The target is bacterial inosine-5'-monophosphate dehydrogenase.

Target sequence: MNVGHILKAKGADVFTLRPEVSLAEVVQVLAERRIGAIVLVDEAGRVAGIVSERDVVRVLAKFGAGVLEKPIGEAMTVKVKTCSSETAIEEVLAIMTKGRFRHLPVIDGGRLSGIVSIGDVVKTKIEEAEREAEQMREYIAAG

Starting nanobody, numbered sequentially along its chain: DVQLVESGGGLVQPGGSLRLSCAASESISPPANLAWYRQGPGEQRELVAVIIFGSIPLYADSVKGRFTISRDNAKNMVYLLMSNLRPEDTAVYYCNRISRGPWGQGTQVTVSS

This is the structural model for those sequences.
Amino acid sequence: MNVGHILKAKGADVFTLRPEVSLAEVVQVLAERRIGAIVLVDEAGRVAGIVSERDVVRVLAKFGAGVLEKPIGEAMTVKVKTCSSETAIEEVLAIMTKGRFRHLPVIDGGRLSGIVSIGDVVKTKIEEAEREAEQMREYIAAG
Amino acid sequence: DVQLVESGGGLVQPGGSLRLSCAASESISPPANLAWYRQGPGEQRELVAVIIFGSIPLYADSVKGRFTISRDNAKNMVYLLMSNLRPEDTAVYYCNRISRGPWGQGTQVTVSS
């Protein structure tokens, strides 16, 4: 299975902000939308980074409350790691585990097409395992 | 539209304590970010304390160890417990969401002998 299958099942909705926004605005959007991550997209439509609740907590623990009013790029280093709809979910899990990312933006044809979380990947793997187990029971029962 | 109303200010001597209250006109769902700000005479409004993601308290360096922010969701209340007050804590204190207007009337805290 690949990322495209996850996006088809969960939807491709992703909330974006410009990379010039303050850390306070990012914190507010994360809370209001009840989402775990925001993708930063520049004026040209290119993904400039991803910011999660974990990243925010880490930055605030290190630098204190005073950093909230700073532009996100001054408050933290925003790294960009992405995948595509064709990326296998095993590869996505490997990327997330190696890089300690819990979310990846999905890029297709140079455009943001969605976001995938480690929870999405784990859920998909569990559902695959459950389907395989049920198919084995049915095969045995028929025999 | 949620309105936030501050109360609990007053005159206290240095070293004293006060508890400020912020009443919300309706429930603010976790993990909403709620903050206390203050503005002294002729000064810009500054962030004093904030609860982010509904549970994580953060403080300005000038008040760490003396002030405690807390939240009671059942009562739609946010509190600021101020201890070991100093004359420089004299200000009008405001409760609000992070970096958002409009501001309420605030509550005056005066620390003077």

All structures and effects described here come from computational prediction, not measurement, and may not reflect real binding.

## Step 1: Positions 53 and 56

Problem: In the binder's CDR2, Phe53 lies against target Val27, Leu30, Glu53, Val56 and Val57, and Ile56 against target Val57. Would mutating phenylalanine 53 to asparagine and isoleucine 56 to phenylalanine be preferred over the baseline, the best design so far?

Solution: No; neither design is predicted to bind better, so the baseline stays. Asn53 hydrogen-bonds to target Glu53, and Phe56 reaches target Ala61. These and other new contacts may offset the lost hydrophobic packing.

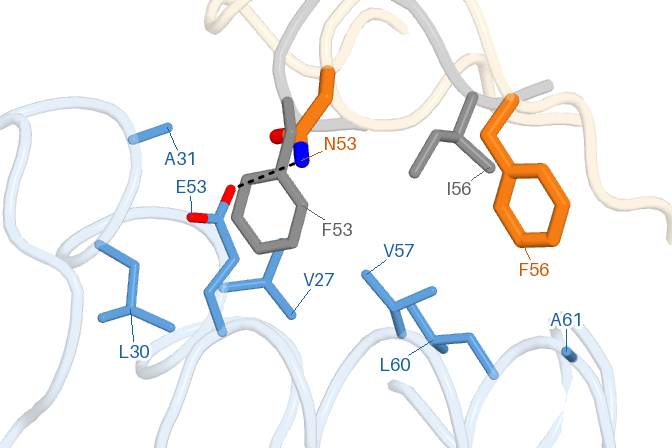
Phenylalanine 53 to asparagine and isoleucine 56 to phenylalanine, with old side chains gray, new ones orange, and target residues including Val27, Glu53, Val57 and Ala61 blue. In every panel, a dashed line is a polar contact in that particular model; the text goes by what most predictions agree on, which may be fewer bonds.

## Step 2: Position 52

Problem: Binder Ile52, in CDR2, rests on target Val27. Does mutating isoleucine 52 to leucine impair binding?

Solution: Yes, predicted binding is impaired, and the mutation is dropped. The variant cannot be placed reliably on the target. Leucine is the same size but branches farther from the backbone, so shape probably matters here.

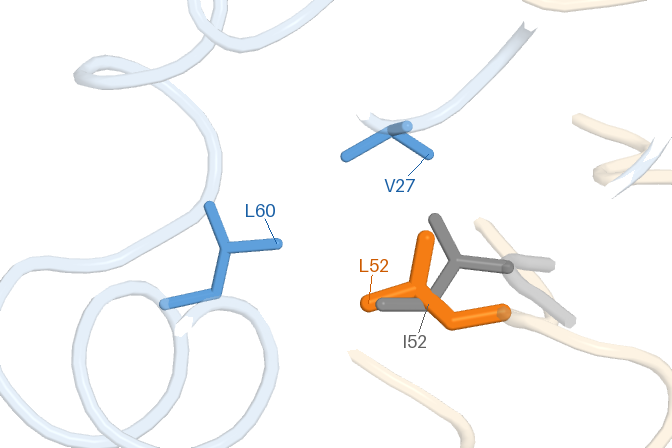
Isoleucine 52 to leucine, with target Val27 and Leu60.

## Step 3: Position 99

Problem: Binder Ser99, in CDR3, hydrogen-bonds to target Glu69. Is the interaction likely to be reinforced by mutating serine 99 to alanine?

Solution: Yes, it is predicted to be reinforced, and this variant becomes the baseline. Ala99 settles against target Ala24, while binder Arg100 gains a salt bridge to target Glu25 and contact with Gln28. Binder Ser29 loses its hydrogen bond to target Arg34. Removing the hydroxyl may free CDR3 to sit better along the target helix.

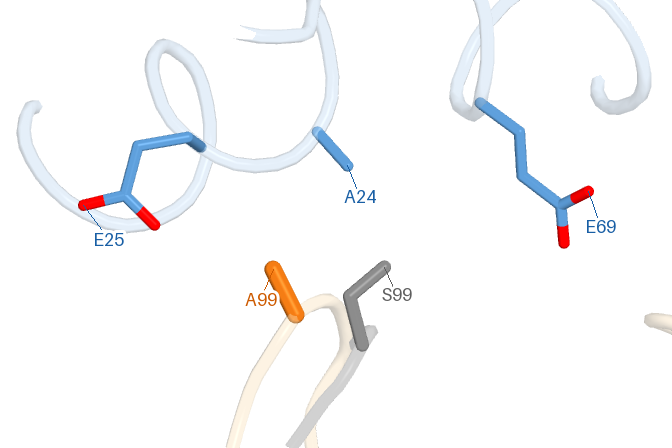
Serine 99 to alanine, with target Ala24, Glu25 and Glu69.

## Step 4: Positions 33 and 100

Problem: Binder Asn33, in CDR1, touches target Val27 and hydrogen-bonds to its backbone and to Gln28. Binder Arg100 forms salt bridges with target Glu25 and Glu32 and leans on Gln28. Suppose we mutate asparagine 33 to phenylalanine and arginine 100 to histidine. Would the binder become poorer?

Solution: Yes, far poorer by prediction, and both mutations are discarded. No dependable binding arrangement emerges. Phenylalanine is bulky and cannot replace the amide's hydrogen bonds, while histidine is shorter than arginine and mostly uncharged. Either could contribute.

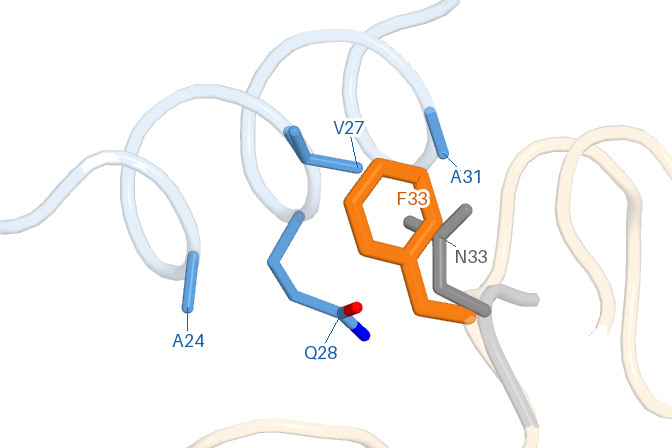
Asparagine 33 to phenylalanine, overlaid on the earlier design's pose, with target Val27, Gln28 and Ala31.

## Step 5: Positions 52 and 98

Problem: Binder Ile52 contacts target Val27 and Leu60, and Ile98, in CDR3, contacts target Ala24, Val27 and Gln28. Should mutating isoleucine 52 to alanine and isoleucine 98 to phenylalanine be considered a downgrade?

Solution: Yes, a large predicted downgrade, so the baseline stands. The variant's position on the target is uncertain. Alanine may leave a cavity beside target Val27 and phenylalanine may crowd it, but their effects cannot be separated.

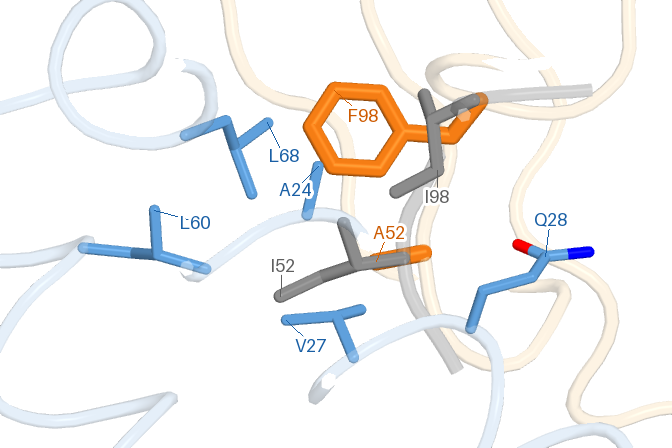
Isoleucine 52 to alanine and isoleucine 98 to phenylalanine, overlaid on the earlier design's pose, with target Ala24, Val27, Gln28 and Leu60.

## Step 6: Position 58

Problem: Binder Leu58, in CDR2, sits against target Leu60. If leucine 58 to alanine were the only difference from the baseline, would binding remain the same?

Solution: No, it is expected to increase, and Ala58 joins the baseline. Alanine touches both Leu60 and Ala65 of the target. Binder Leu47 and Val50 now reach target Leu68, and binder Pro31 meets target Arg34, though Ala99 leaves target Ala24. The smaller side chain probably lets the surfaces draw closer.

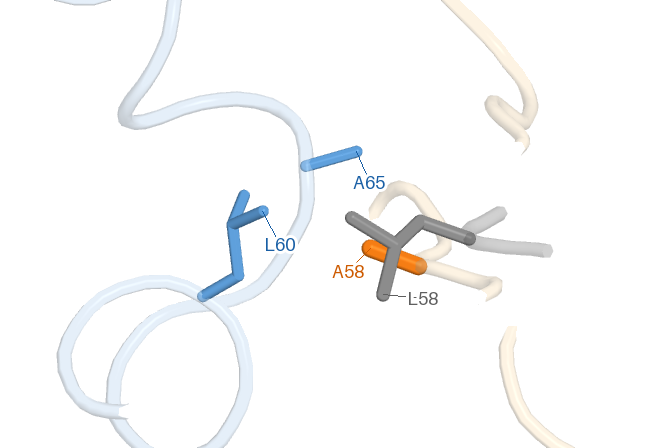
Leucine 58 to alanine, with target Leu60 and Ala65.

## Step 7: Position 100

Problem: Binder Arg100 now lies along target Gln28 and pairs with Glu32. Would mutating arginine 100 to threonine be preferred for engaging the target?

Solution: No; the prediction favors neither, and arginine stays. Thr100 only grazes target Gln28, and the salt bridge is gone. That ion pair may be worth little, as is common when water competes for the charges.

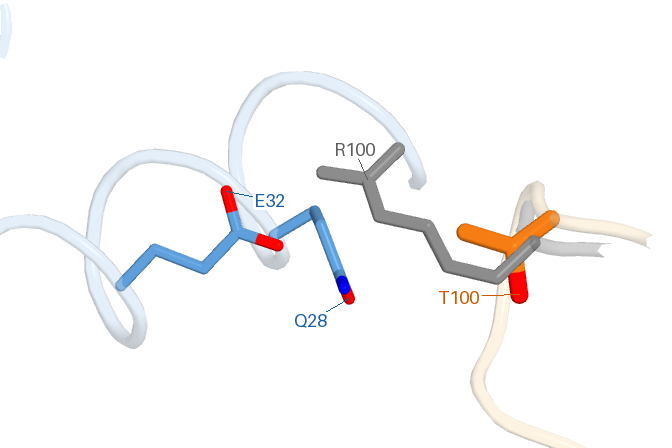
Arginine 100 to threonine, with target Gln28 and Glu32.

## Step 8: Position 53

Problem: Binder Phe53 covers target Val27, Leu30, Glu53, Val56 and Val57. Does mutating phenylalanine 53 to arginine impair binding?

Solution: Yes, predicted binding is severely impaired, and phenylalanine stays. No convincing complex forms in the model. Although target Glu53 offers an opposite charge, the patch is mostly hydrophobic and probably resists a long, charged side chain more than the small, neutral asparagine of step 1.

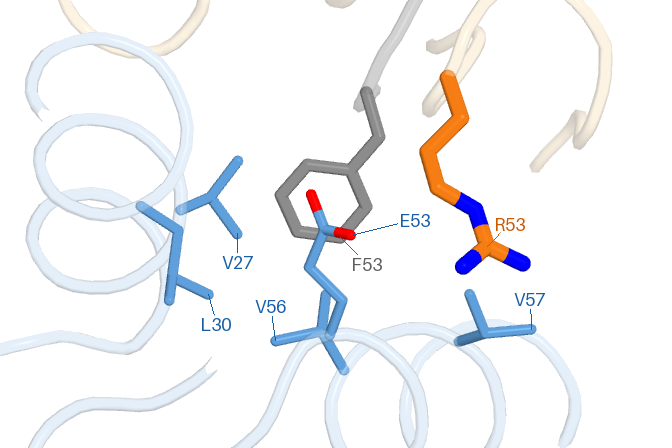
Phenylalanine 53 to arginine, with target Val27, Leu30, Glu53, Val56 and Val57.

## Step 9: Positions 31 and 56

Problem: Binder Pro31, in CDR1, touches target Arg34, and binder Ile56 touches target Val57. Is the interaction likely to be reinforced by mutating proline 31 to phenylalanine and isoleucine 56 to valine?

Solution: No, the prediction leaves it much as it is, and neither mutation is kept. Each new side chain keeps its predecessor's partner, suggesting that these positions have some latitude in size.

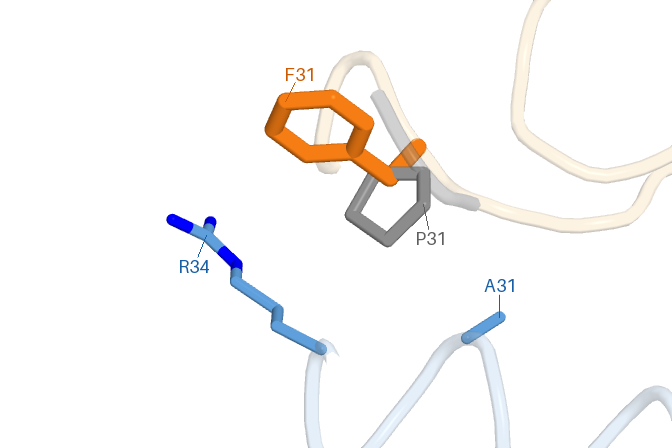
Proline 31 to phenylalanine, with target Ala31 and Arg34.

## Step 10: Position 29

Problem: Binder Ser29, in CDR1, just brushes target Arg34. Suppose we mutate serine 29 to alanine. Would the binder become poorer?

Solution: No, it is predicted to be about as good as before, and the baseline is unchanged. Ala29 makes no lasting contact with the target. With its hydrogen bond already lost in step 3, the serine probably had little to contribute.

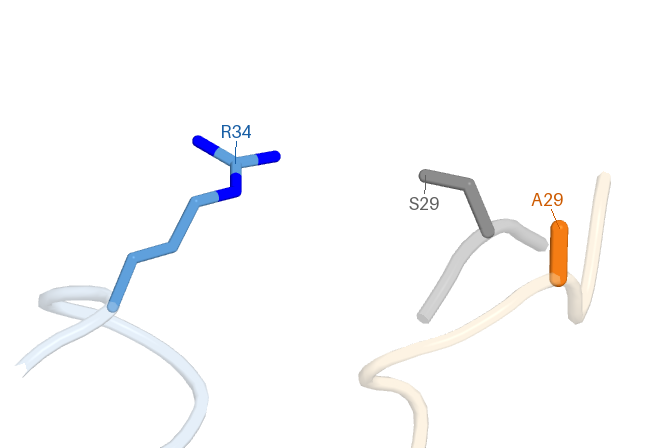
Serine 29 to alanine, with target Arg34.

## Step 11: Position 52

Problem: In the baseline that now carries Ala58 and Ala99, binder Ile52 contacts target Val27 and Leu60. Is mutating isoleucine 52 to leucine a downgrade here?

Solution: Yes, a predicted downgrade, and isoleucine stays. Leu52 touches the same target residues, so the contacts do not explain the loss. Together with step 2, this suggests a preference for isoleucine's branching close to the backbone.

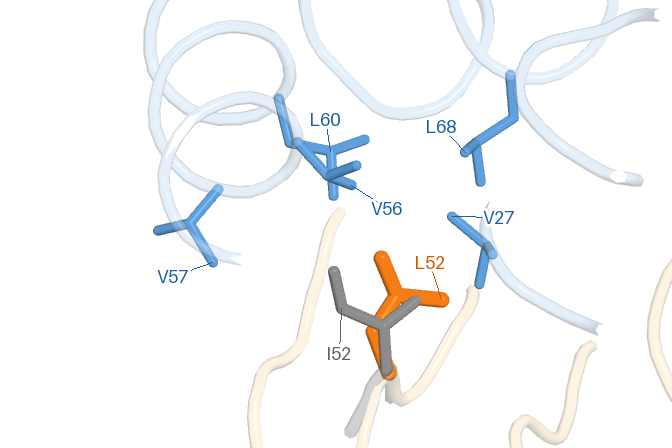
Isoleucine 52 to leucine, with target residues including Val27 and Leu60.

## Step 12: Positions 58 and 99

Problem: Binder Ala58 nestles against target Leu60 and Ala65, while Ala99 lightly touches target Gln28. If alanine 58 to leucine and alanine 99 to glycine were the only differences, would binding remain the same?

Solution: No, it is expected to decrease sharply, and both alanines stay. The model finds no trustworthy placement. Leu58 reverses the gain of step 6, but earlier designs docked with it, so glycine may add to the damage by loosening CDR3.

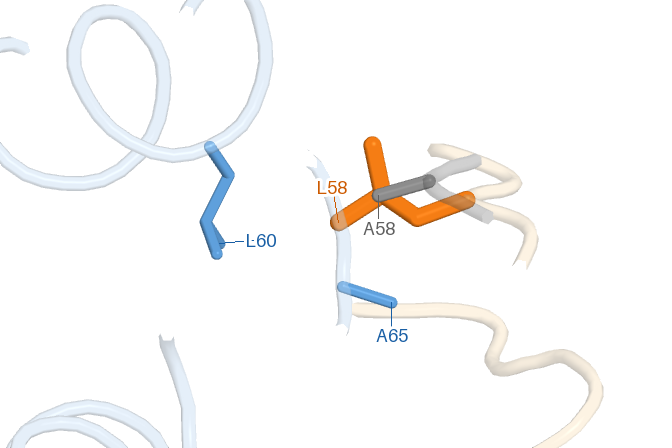
Alanine 58 to leucine, with target Leu60 and Ala65.

## Step 13: Positions 98 and 100

Problem: Binder Ile98 contacts target Ala24 and Gln28, and its backbone hydrogen-bonds to Gln28. Binder Arg100 meets target Gln28 and Glu32. Would mutating isoleucine 98 to leucine and arginine 100 to glutamate be preferred over the baseline?

Solution: No; the two designs are predicted to bind about equally, and the baseline holds. Leu98 shifts to target Val27 and Leu68, binder Val50 loses that leucine, and Glu100 has no persistent partner. The charge at 100 again seems dispensable, although Leu98 could be masking a cost.

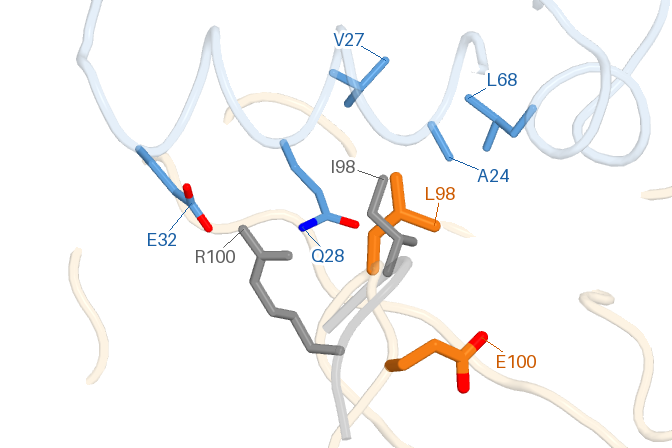
Isoleucine 98 to leucine and arginine 100 to glutamate, with target Ala24, Val27, Gln28, Glu32 and Leu68.

## Step 14: Positions 33 and 100

Problem: Binder Asn33 hydrogen-bonds to target Gln28 and the Val27 backbone, and binder Arg100 engages target Gln28 and Glu32. Does mutating asparagine 33 to histidine and arginine 100 to tyrosine impair binding?

Solution: Yes, heavily in the prediction, and both are dropped. His33 keeps the backbone bond and presses against target Val27, Gln28 and Ala31, but loses the hydrogen bond to Gln28. Tyr100 finds no stable contact. Since position 100 tolerates threonine, the ring at 33 is the likelier cause, though it is not tested alone.

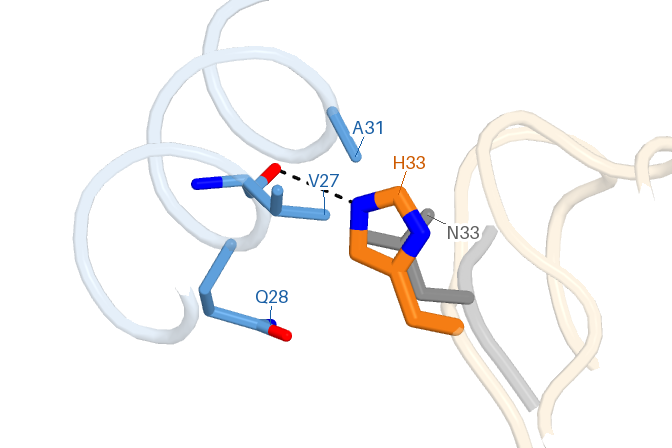
Asparagine 33 to histidine, with target Val27, Gln28 and Ala31.

## Step 15: Positions 31 and 56

Problem: Binder Pro31 rests on target Arg34, and binder Ile56 on target Val57. Is the interaction likely to be reinforced by mutating proline 31 to tyrosine and isoleucine 56 to leucine?

Solution: No, predicted binding hardly changes, and the pair is set aside. Tyr31 lies against target Ala31 and hydrogen-bonds to target Glu53. Leu56 keeps target Val57, but binder Phe53 loses it, so gains and losses may cancel.

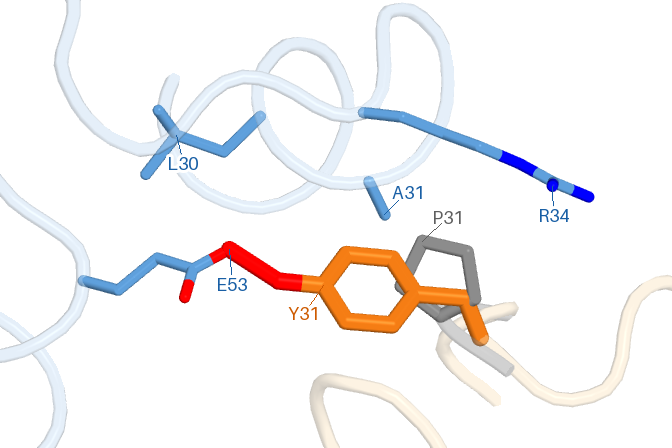
Proline 31 to tyrosine, with target Leu30, Ala31, Arg34 and Glu53.

## Step 16: Positions 57 and 98

Problem: Binder Pro57, in CDR2, has no regular target contact. Binder Ile98 touches target Ala24 and Gln28, with a backbone hydrogen bond to the latter. Suppose we mutate proline 57 to isoleucine and isoleucine 98 to leucine. Would the binder become poorer?

Solution: No, it is predicted to be better, and both mutations enter the baseline. Leu98 keeps those contacts and adds target Val27, while Ile57 stays off the target. Binder Arg97 gains a backbone hydrogen bond to target Gln28, and Leu47 reaches target Glu69. Binder Asn33 loses its bond to the target backbone, and Pro31 leaves target Arg34. Better packing at 98 or a more relaxed CDR2 could be responsible; neither mutation is tested alone.

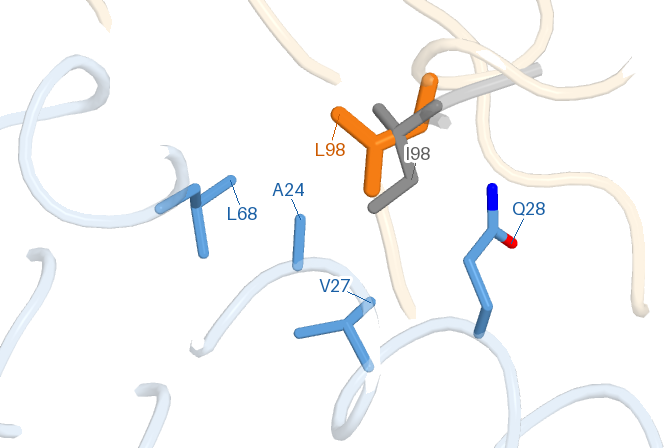
Isoleucine 98 to leucine, with target Ala24, Val27, Gln28 and Leu68.

## Step 17: Positions 53 and 59

Problem: Binder Phe53 contacts target Val27, Leu30, Glu53 and Val56. Binder Tyr59, in CDR2, shares a backbone-to-backbone hydrogen bond with target Ala65. Should mutating phenylalanine 53 to tyrosine and tyrosine 59 to phenylalanine count as a downgrade?

Solution: Yes, a predicted downgrade, so neither is kept. Phe59 preserves the backbone bond, but Tyr53 loses target Leu30 and Val56. The added hydroxyl may push the ring off the hydrophobic patch, making position 53 the more plausible cause.

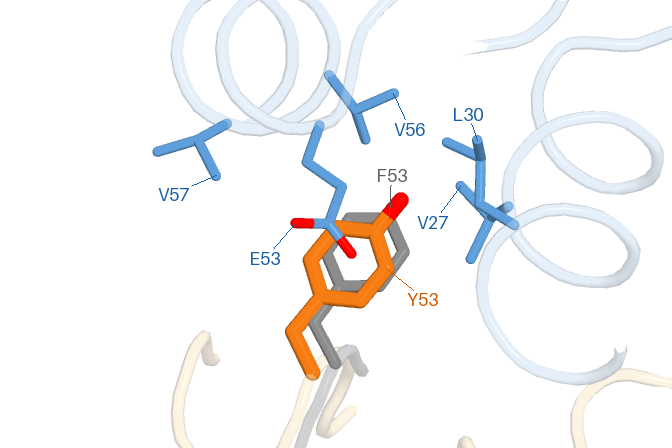
Phenylalanine 53 to tyrosine, with target Val27, Leu30, Glu53, Val56 and Val57.

## Step 18: Position 59

Problem: Binder Tyr59 meets target Ala65 through a hydrogen bond between their backbones. If tyrosine 59 to leucine were the only difference, would binding remain the same?

Solution: Yes, it is expected to remain about the same, and tyrosine stays. Leu59 makes the same bond, which probably depends little on the side chain.

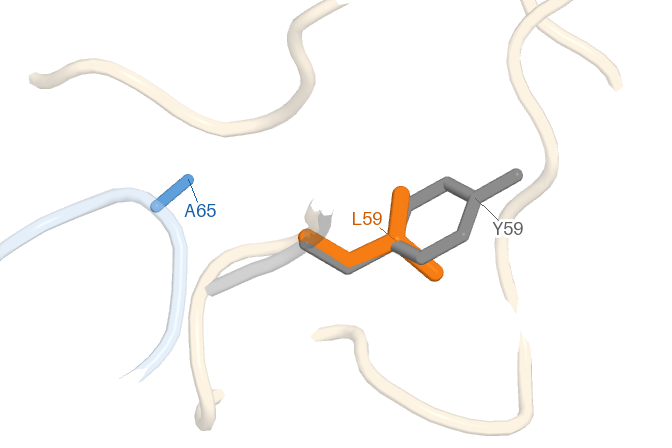
Tyrosine 59 to leucine, with target Ala65.

## What the target wants from a binder

The best design is the baseline from step 16, carrying proline 57 to isoleucine, leucine 58 to alanine, isoleucine 98 to leucine and serine 99 to alanine. It is predicted to bind far better than the starting nanobody, with moderate confidence in the modelled interface.

Final sequence: DVQLVESGGGLVQPGGSLRLSCAASESISPPANLAWYRQGPGEQRELVAVIIFGSIIAYADSVKGRFTISRDNAKNMVYLLMSNLRPEDTAVYYCNRLARGPWGQGTQVTVSS

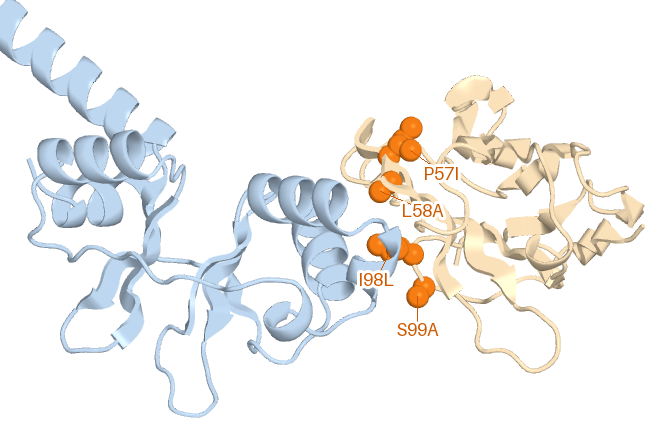
The final complex, with the target pale blue, the binder pale orange and side chains that differ from the start as orange spheres.

The predictions favor close hydrophobic packing against the target's helices, centered on Val27. On the binder, that means isoleucine at 52, phenylalanine at 53 and an aliphatic residue at 98, where leucine does best when accompanied by Ile57. They favor alanine at 99 and at 58, where a small side chain seems to let binder Leu47 and Val50 reach target Leu68.

Target Gln28 is the main polar anchor, taking hydrogen bonds from binder Asn33 and the backbones of Arg97 and Leu98. Binder positions 29, 31, 56, 59 and 100 appear more forgiving, even though Arg100 forms salt bridges with target Glu25 and Glu32.

The predictions argue against leucine at binder positions 52 and 58 and arginine at 53. With less certainty, because each comes paired with another mutation, they also disfavor rings at 33 and 98, alanine at 52, tyrosine at 53 and glycine at 99.